# Interface substitutions in a minibinder for NADH-dependent phenylglyoxylate dehydrogenase subunit beta

The target was NADH-dependent phenylglyoxylate dehydrogenase subunit beta.

Target sequence: MKKKVLVFEPKKCIGCRLCEGYCAMTHYGVNNPSKSRIRIIRNHKKQIDIAIYCHQCINPPCVEACKFNALSVDSETGAISVEEENCTACRMCVEKCPYAVPSIHPDNNIIMICDLCGGEPKCVEICPENAIQYLEIHKADNIYKSIYTKQAAENLTYREEGK

Starting binder sequence: QSKRMIRFMRRMKRLIKRAKKSGNASEEFERFLGSGDVLEAFEDLDEDDPDAEYILRMFDSISRHLRRLQ

Here is the predicted structure of the unmutated complex.
Amino acid sequence: MKKKVLVFEPKKCIGCRLCEGYCAMTHYGVNNPSKSRIRIIRNHKKQIDIAIYCHQCINPPCVEACKFNALSVDSETGAISVEEENCTACRMCVEKCPYAVPSIHPDNNIIMICDLCGGEPKCVEICPENAIQYLEIHKADNIYKSIYTKQAAENLTYREEGK
Amino acid sequence: QSKRMIRFMRRMKRLIKRAKKSGNASEEFERFLGSGDVLEAFEDLDEDDPDAEYILRMFDSISRHLRRLQ
């Protein structure tokens, strides 16, 4: 089975936050962004929305950081699986994630980490613009490179204008 | 309830896609406002409920985006 990962394209995002609501509804039965495993953060100055979402790392720092064996990689999907009985809410996985994605559920104090909804990610299903997609790694990498290339070009433009 | 909110979110997705396809975002938005889906989504929520505020922000963001499509 080819491993797929989530990838987000900021330019396609309209900021509707349907992905947040759908994630919270799917996992916890409430439309509450504090209970969503994907977050949309808006930069009001630049009028851009950024997703905070699990990237399904090949060598996940969150699993390595967990001292209580609460986190593992699901062999079928590559998603992070949480053994809730073992979670102590120590937040080490949050601190070690390079994207700061994991967060503690506010009511039950168990870490919330994306499980890809078992291989059928609801955030992808509900997105009207395909801003978040579930793709094979090589296709996701191409999108990631495209995003970085655009950022690099934008930075060069600022330098030329300012100097 | 959960099923109502999921249905509402699916209808909002459909609204966005129709508005892009039809080229008349104002008409699609007005039809959605007149539907029972909006009232149903707020039926069990207080005005001060954080979920109500979140729904209103989603609605505002979508409304703003749909106006840009005109």
């Amino acid at each position: 089975m080819k491993k797929k990962v989530l990838v987000f394209e900021p330019k396609k995002c309209i900021g509707c936050r349907l992905c947040e609501g759908y994630c919270a509804m799917t996992h916890y039965g409430v439309n509450n962004p504090s209970k969503s495993r994907i977050r949309i953060i808006r930069n009001h100055k630049k009028q851009i929305d950024i997703a905070i979402y699990c990237h399904q790392c090949i060598n996940p720092p969150c699993v390595e950081a967990c001292k209580f064996n609460a986190l593992s990689v699901d062999s079928e999907t590559g998603a992070i699986s949480v053994e809730e009985e073992n979670c102590t809410a120590c937040r080490m996985c949050v601190e070690k994630c390079p994207y700061a994605v994991p967060s503690i559920h506010p009511d039950n104090n168990i870490i919330m980490i994306c499980d890809l909804c078992g291989g059928e990610p609801k955030c992808v299903e509900i997105c009207p613009e395909n801003a978040i997609q579930y793709l094979e790694i090589h296709k996701a990498d191409n999108i990631y490179k495209s995003i970085y290339t655009k950022q690099a070009a934008e930075n060069l433009t600022y330098r030329e204008e300012g100097k | 309830q959960s099923k109502r909110m999921i249905r509402f979110m699916r209808r909002m997705k459909r609204l966005i896609k129709r508005a892009k396809k039809s080229g008349n975002a104002s008409e699609e938005f007005e039809r959605f406002l007149g539907s029972g889906d909006v009232l149903e989504a707020f039926e069990d929520l207080d005005e001060d409920d954080p979920d109500a505020e979140y729904i209103l922000r989603m609605f505002d963001s979508i409304s703003r985006h749909l106006r840009r499509l005109q």

All structures and binding outcomes below were predicted by computer, and none was measured.

## Helix 4 and the target's Asn31 loop

Engineered into the starting design, which served as the first reference, D51G, I55S and I62W preserved predicted binding. Binder Gly51 gave up packing on target Asn31, but Ser55 hydrogen-bonded to that residue. Binder Trp62 reached target Leu18 and bonded to the Cys16 backbone, while binder Ser61 lost its bond to target Gly15. Gains and losses may have cancelled, and the substitutions were not kept.

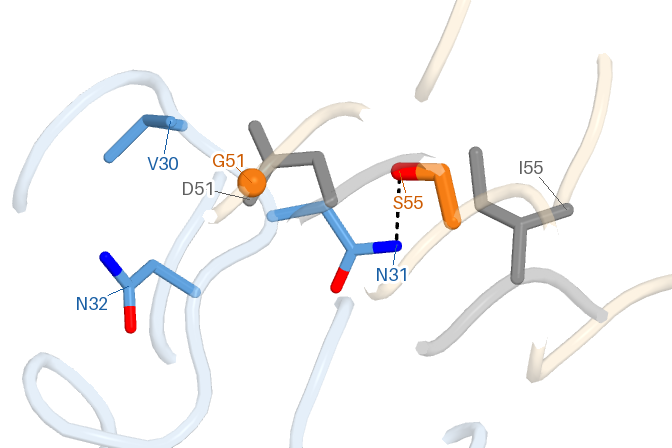
D51G and I55S beside target Val30, Asn31 and Asn32, with old side chains gray, new ones orange and target residues blue. Here and below, any dashes link polar atoms that lie close in one sampled model; the text counts only contacts that most of the models share.

With M58N, predicted binding went down. The binder's methionine had rested against target Leu18, whereas the shorter, polar asparagine only grazed target Cys16, Arg17 and Asn31. In this background it apparently surrendered a hydrophobic contact without finding a hydrogen bond in return. The reference was unchanged.

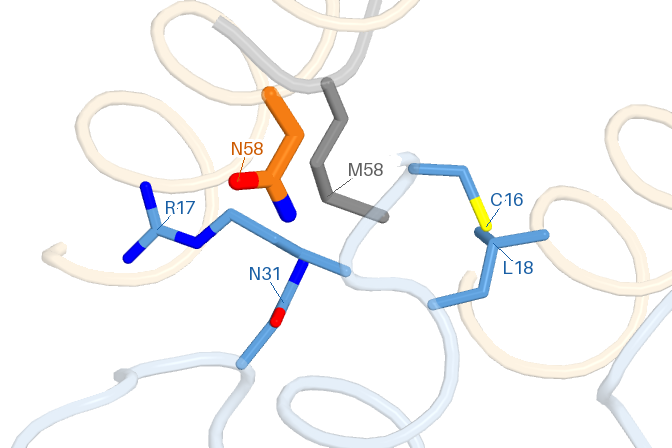
M58N with target Cys16, Arg17, Leu18 and Asn31.

When S2P, D51S and Y54N were made, modelled recognition of the target improved. Binder Asp51 and Tyr54 had simply packed against the target's Asn31 loop; Ser51 and Asn54 kept that packing and added hydrogen bonds to Asn31, including one between backbones. Binder Pro50 also met target Asn32, while Pro2 remained peripheral. Small polar residues may fit this loop more closely, although no substitution was tested alone. This mutant became the reference.

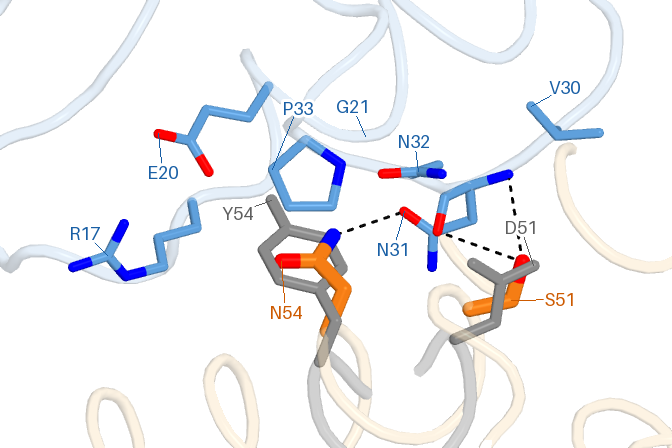
Y54N and D51S near target Val30, Asn31, Asn32 and Pro33.

## Helix 1 and the target surface from Tyr22 to Glu129

Introduced into the new reference, I6V, R57K and I62V maintained predicted binding. The smaller binder Val6 held target Tyr22 but lost Met25, and Lys57 lacked the arginine's contact with target Arg17. Binder position 62 stayed at the fringe of target Cys16. The lost contacts seemed dispensable here, and the reference was retained.

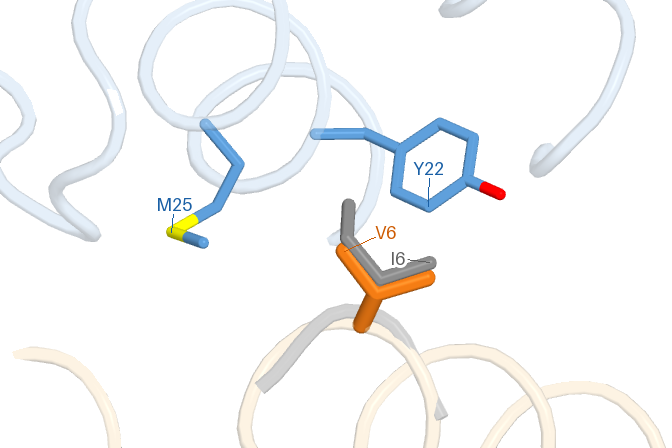
I6V beside target Tyr22 and Met25.

The effect of M9T was that computed binding fell. Binder Met9 had stretched across Leu18, Gly21, Tyr22 and Met25 of the target helix and on to Asn31. Threonine picked up target Ile126 but no longer reached Gly21 or Asn31. This single substitution suggested that a short, β-branched side chain covers the patch poorly, and it was dropped.

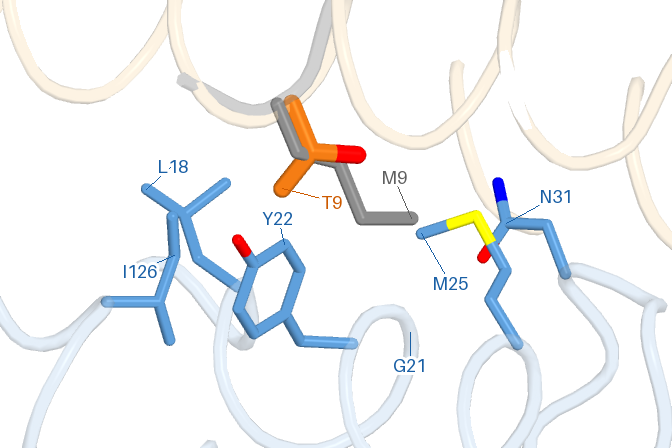
M9T among target Leu18, Gly21, Tyr22, Met25, Asn31 and Ile126.

Once I6V, K13W and R64Q were made, predicted recognition deteriorated. Binder Trp13 still lay against target Ile126 and Pro128 but lacked the lysine's hydrogen bond to the Glu125 backbone, and binder Gln64 disengaged from target Arg42. Because I6V had appeared in a neutral mutant, positions 13 and 64 were the likelier causes. None of the three was kept.

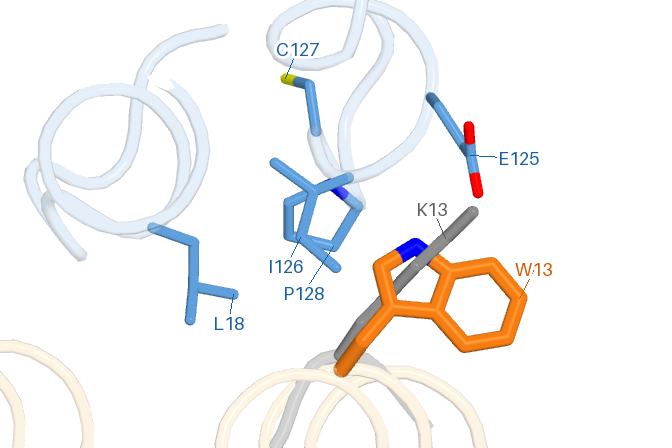
K13W near target Glu125, Ile126, Cys127 and Pro128.

Built into the reference, I6F preserved modelled binding. Phenylalanine covered target Tyr22 and Met25 as isoleucine had. Meanwhile, binder Met9 lost contact with target Met25, and binder Arg10 lost its salt bridge to target Glu125. The site evidently had room for a ring but gained nothing from it alone, so the reference stood.

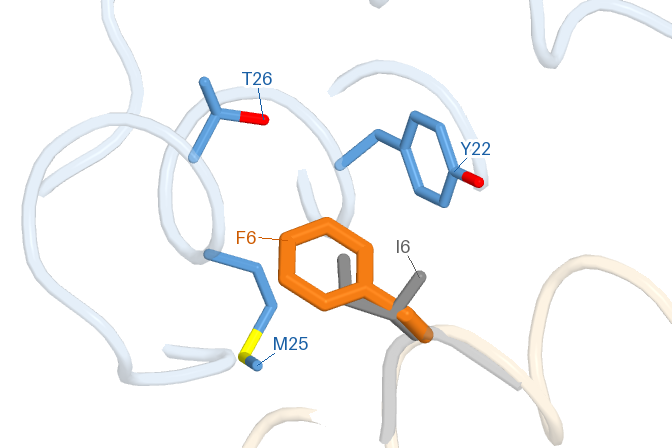
I6F beside target Tyr22, Met25 and Thr26.

With R10V, I16Y and N54D, predicted binding declined. Binder Val10 touched target Tyr22 but could supply neither the arginine's hydrogen bond to it nor the salt bridge to target Glu125. Binder Asp54, which lacks an amide donor, lost its bond to target Asn31. Binder Tyr16 traded contact with target Cys16 for a hydrogen bond to Glu129, which perhaps could not offset the losses. The mutant was set aside.

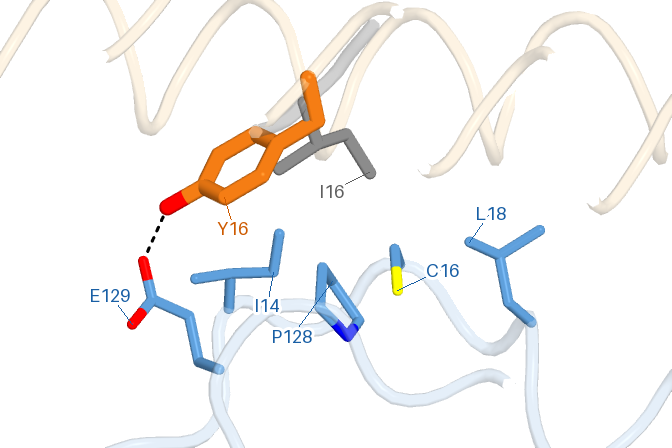
I16Y with target Ile14, Cys16, Pro128 and Glu129.

## The target's Gly15 loop and adjoining helix

When S61N was made, computed recognition continued essentially unaltered. Like serine, binder Asn61 hydrogen-bonded to the backbone of target Gly15, and it also packed against that residue. Elsewhere, binder Met58 and Arg64 lost their packing on target Arg17 and Arg42, respectively. Either small polar side chain appeared to suit the loop, and the reference kept serine.

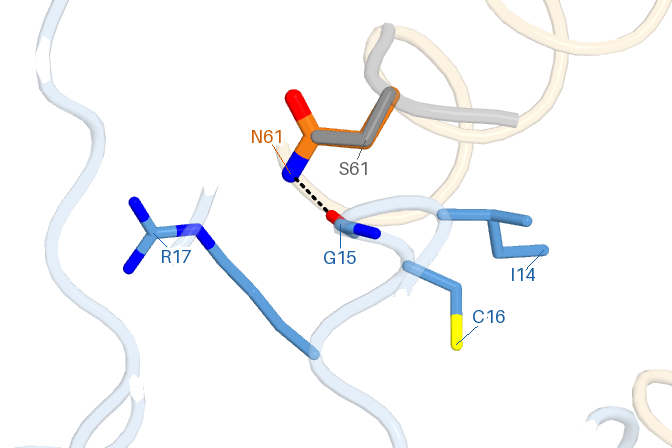
S61N along target Ile14, Gly15, Cys16 and Arg17.

Engineered into the reference, R10T, M12W and S61V greatly loosened predicted binding. Binder Thr10 lost the arginine's polar links to target Tyr22 and Glu125. Binder Val61 lay against target Cys16 but had no hydroxyl to offer the Gly15 backbone, and binder Trp12 merely retained contact with target Leu18. Removing polar anchors from both helices at once may explain the large decline, and the mutant was discarded.

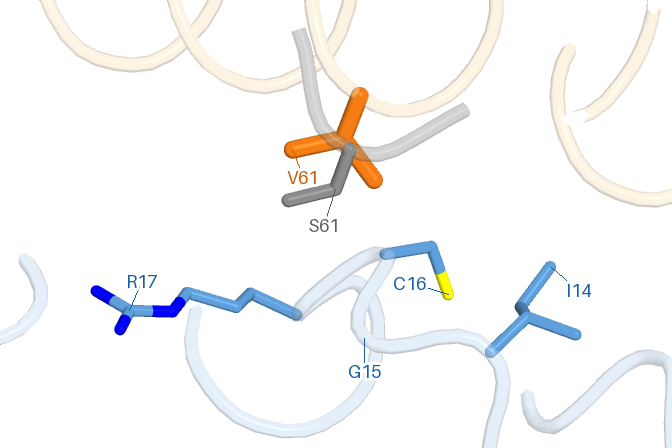
S61V along target Ile14, Gly15, Cys16 and Arg17.

With M58N, now made in the reference carrying S2P, D51S and Y54N, predicted binding went up sharply. This time binder Asn58 hydrogen-bonded to the backbone of target Cys16 and stayed against Leu18, although it lost the methionine's contact with Arg17. Binder Ser61 also settled onto target Cys16. The same substitution had been unfavorable in the starting design, so its value depended on the background; plausibly, the changes at 51 and 54 positioned helix 4 so that the amide could reach its partner. This mutant became the reference.

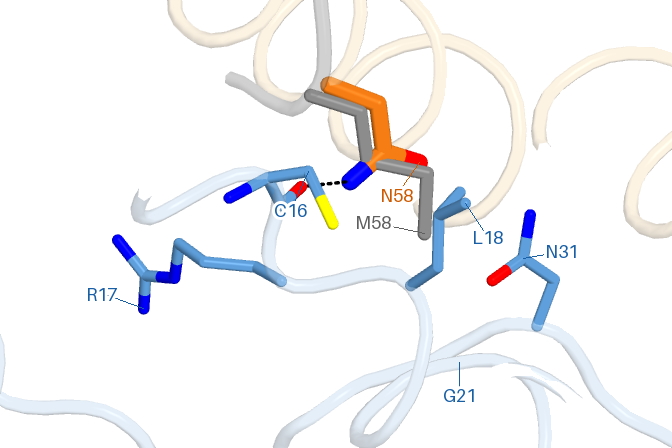
M58N with target Cys16, Arg17, Leu18, Gly21 and Asn31.

After I6F, M9F and S61N were made, modelled recognition improved. Binder Phe6 extended its packing to target Thr26, Phe9 recovered the contact with target Leu18 that Met9 had lost, and Asn61 added packing on target Gly15. Binder Ser51 gained hydrogen bonds to target Asn31, while Arg10 lost its salt bridge. I6F and S61N had each been neutral alone, but in an earlier background, so the gain could not be assigned to M9F. All three were carried forward in the new reference.

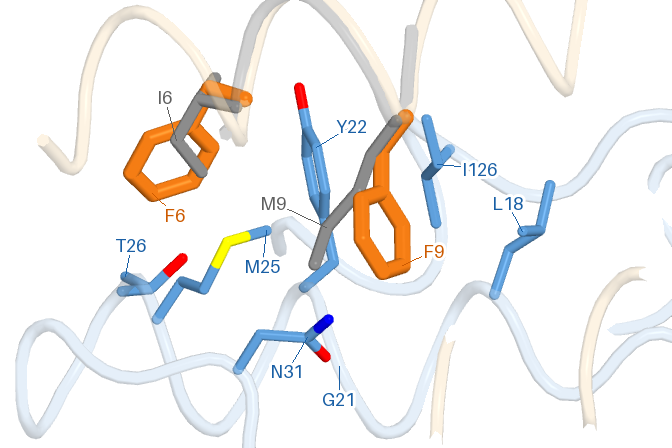
M9F and I6F against target Leu18, Gly21, Tyr22, Met25 and Thr26.

## The contact face of helix 1

Introduced into this reference, R10Y, I16M and R64H strongly weakened predicted binding. Binder Tyr10 only brushed target Tyr22, where arginine had made a hydrogen bond. Binder Met16 kept target Ile14 and Pro128 but not Cys16, and His64 left target Arg42. Every mutant that replaced binder Arg10 had lost that hydrogen bond and fared worse, which suggested a role for it, though other substitutions were always present. The reference was retained.

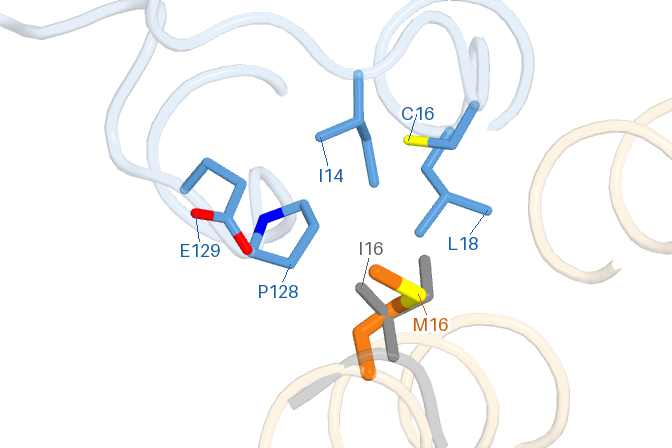
I16M with target Ile14, Cys16, Leu18 and Pro128.

The effect of M5R, F9Y and K13R was that computed binding fell steeply. The mutant could not be placed reliably on the target, so its contacts offered no explanation. In the reference, binder Met5 and Phe9 covered the largely hydrophobic surface around target Met25, and Lys13 bonded to the target's Glu125 backbone. Adding a charge and a hydroxyl at that surface could be costly, but this remained conjecture. The substitutions were dropped.

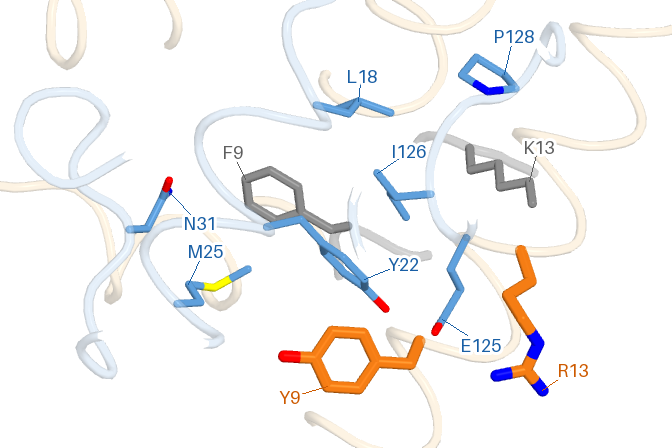
F9Y and K13R, laid onto the reference's pose, near target Leu18, Tyr22, Met25, Glu125 and Pro128.

When F9M, K17R and H65Y were made, predicted recognition remained about the same. Binder Met9 kept target Leu18, Gly21 and Tyr22 but not Met25 or Asn31, and binder Met5 took up contact with the latter. Binder Arg17 stayed marginal near target Pro128, and Tyr65 met target Ile14 as histidine had. Methionine thus seemed a workable alternative at position 9 in this combination, but the reference did not change.

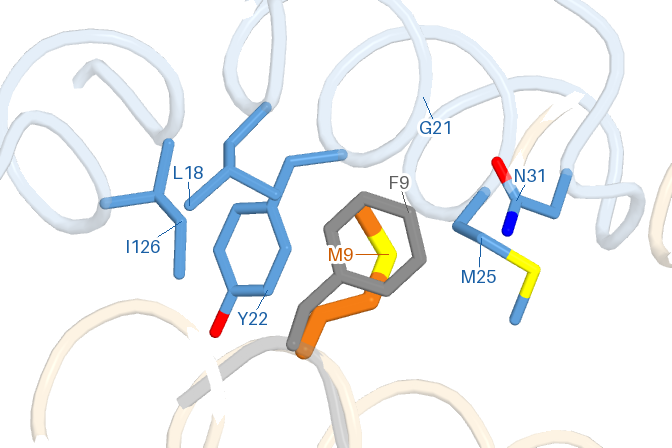
F9M among target Leu18, Gly21, Tyr22, Met25 and Asn31.

## Helix 4 around target Cys16 and Arg17

Built into the reference, K20H, N61T and R64W greatly loosened modelled binding. Binder His20 replaced a salt bridge to target Glu129 with a hydrogen bond. Binder Thr61 stayed against target Gly15 and Cys16 without bonding to the backbone, and Trp64 found no stable partner. Lost charge pairing and β-branching at position 61 were both plausible causes, but they could not be separated. The mutant was not kept.

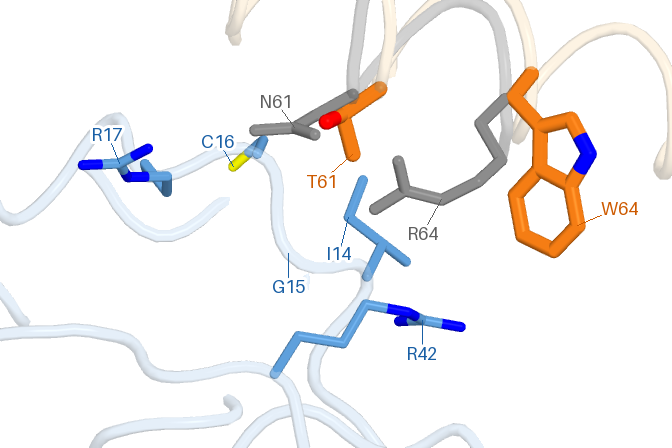
N61T and R64W with target Gly15, Cys16, Arg17 and Arg42.

With F6A, F9I and N58H, predicted binding dropped sharply. Binder Ala6 scarcely reached target Tyr22 and Met25, and Ile9 lost both. Binder His58 kept the bond to the target's Cys16 backbone and added one to Asn31, but the binder shifted and its Ser51 lost hydrogen bonds to that same asparagine. Stripping the rings from helix 1, crowding position 58, or both may have been responsible. The reference stood.

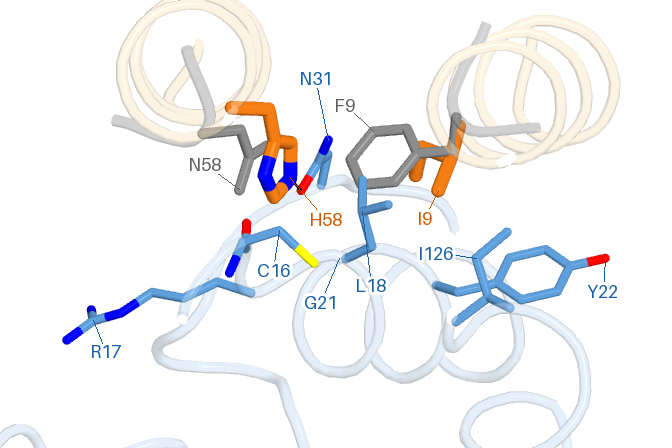
F9I and N58H among target Cys16, Arg17, Leu18, Gly21, Tyr22 and Asn31.

Once N61D was made, computed recognition continued much as before. Binder Asp61 still packed against target Gly15 and Cys16, and it exchanged the backbone hydrogen bond for a salt bridge with target Arg17. The Gly15 bond therefore appeared replaceable when another polar interaction took its place. The reference kept asparagine.

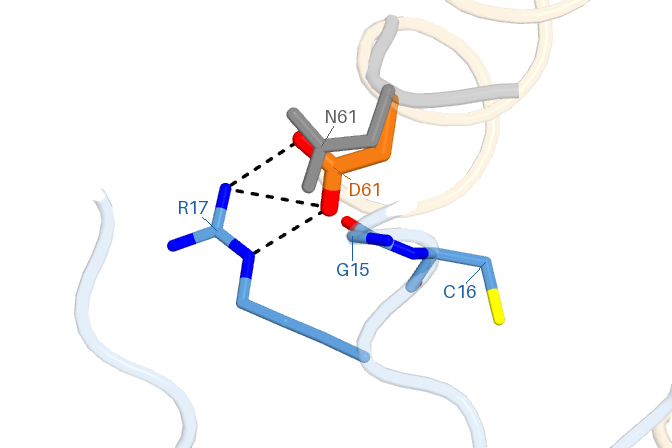
N61D beside target Gly15, Cys16 and Arg17.

Engineered into the reference, F6Q, N58Y and N61D severely weakened predicted binding. Binder Gln6 held target Tyr22 but lost Met25 and Thr26. Binder Tyr58 bonded to the target's Gly21 backbone and Asn31 instead of Cys16, and the hydrogen bonds from binder Ser51 and Asn54 to target Asn31 were partly lost or rearranged. As N61D alone had been neutral, positions 6 and 58 were the likelier causes, with tyrosine possibly disturbing the Asn31 contacts as histidine may have done. The mutant was discarded.

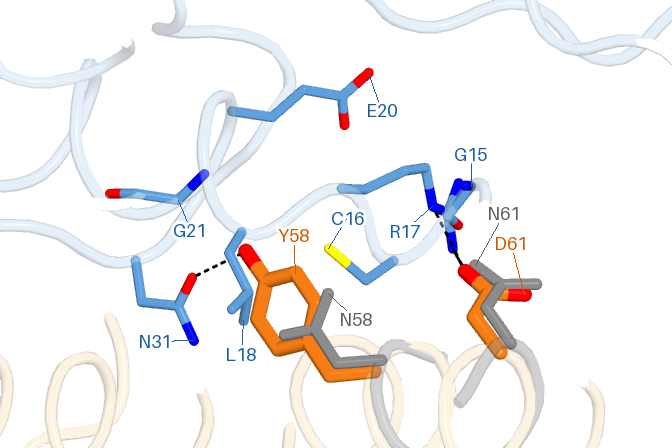
N58Y and N61D with target Gly15, Cys16, Arg17, Leu18, Gly21 and Asn31.

## The whole interface

The best design overall carried S2P, I6F, M9F, D51S, Y54N, M58N and S61N. It was predicted to bind far better than the starting design, and its interface was modelled with confidence.

Final binder sequence: QPKRMFRFFRRMKRLIKRAKKSGNASEEFERFLGSGDVLEAFEDLDEDDPSAENILRNFDNISRHLRRLQ

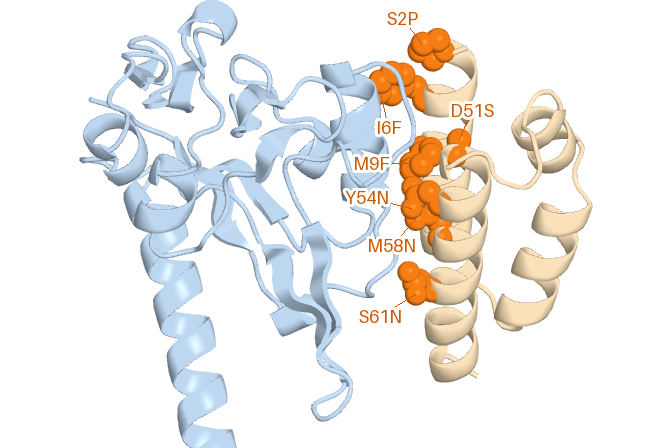
The final complex, with the target pale blue, the binder pale orange and side chains that differ from the start as orange spheres.

On binder helix 1, the predictions favored large hydrophobic residues over the target helix from Leu18 to Thr26: phenylalanine or methionine at position 9, and phenylalanine or isoleucine at 6, supported by Met5 and Met12. They also favored keeping Arg10 for target Tyr22, Lys13 for the target's Glu125 backbone, Ile16 for target Ile14, Cys16 and Pro128, and Lys20 for target Glu129, although these four positions were only changed in combinations.

On binder helix 4, the predictions favored compact polar residues that hydrogen-bond to the target's loops. These were Ser51 and Asn54 at target Asn31, Asn58 at the target's Cys16 backbone, and serine, asparagine or aspartate at 61. Asn58 helped only once S2P, D51S and Y54N were present, so a rejected substitution can merit retesting after its surroundings change.

The predictions disfavored threonine at binder position 9. Less directly, the combined mutants argued against isoleucine or tyrosine at 9, alanine or glutamine at 6, aromatic rings at 58, and β-branched residues at 61.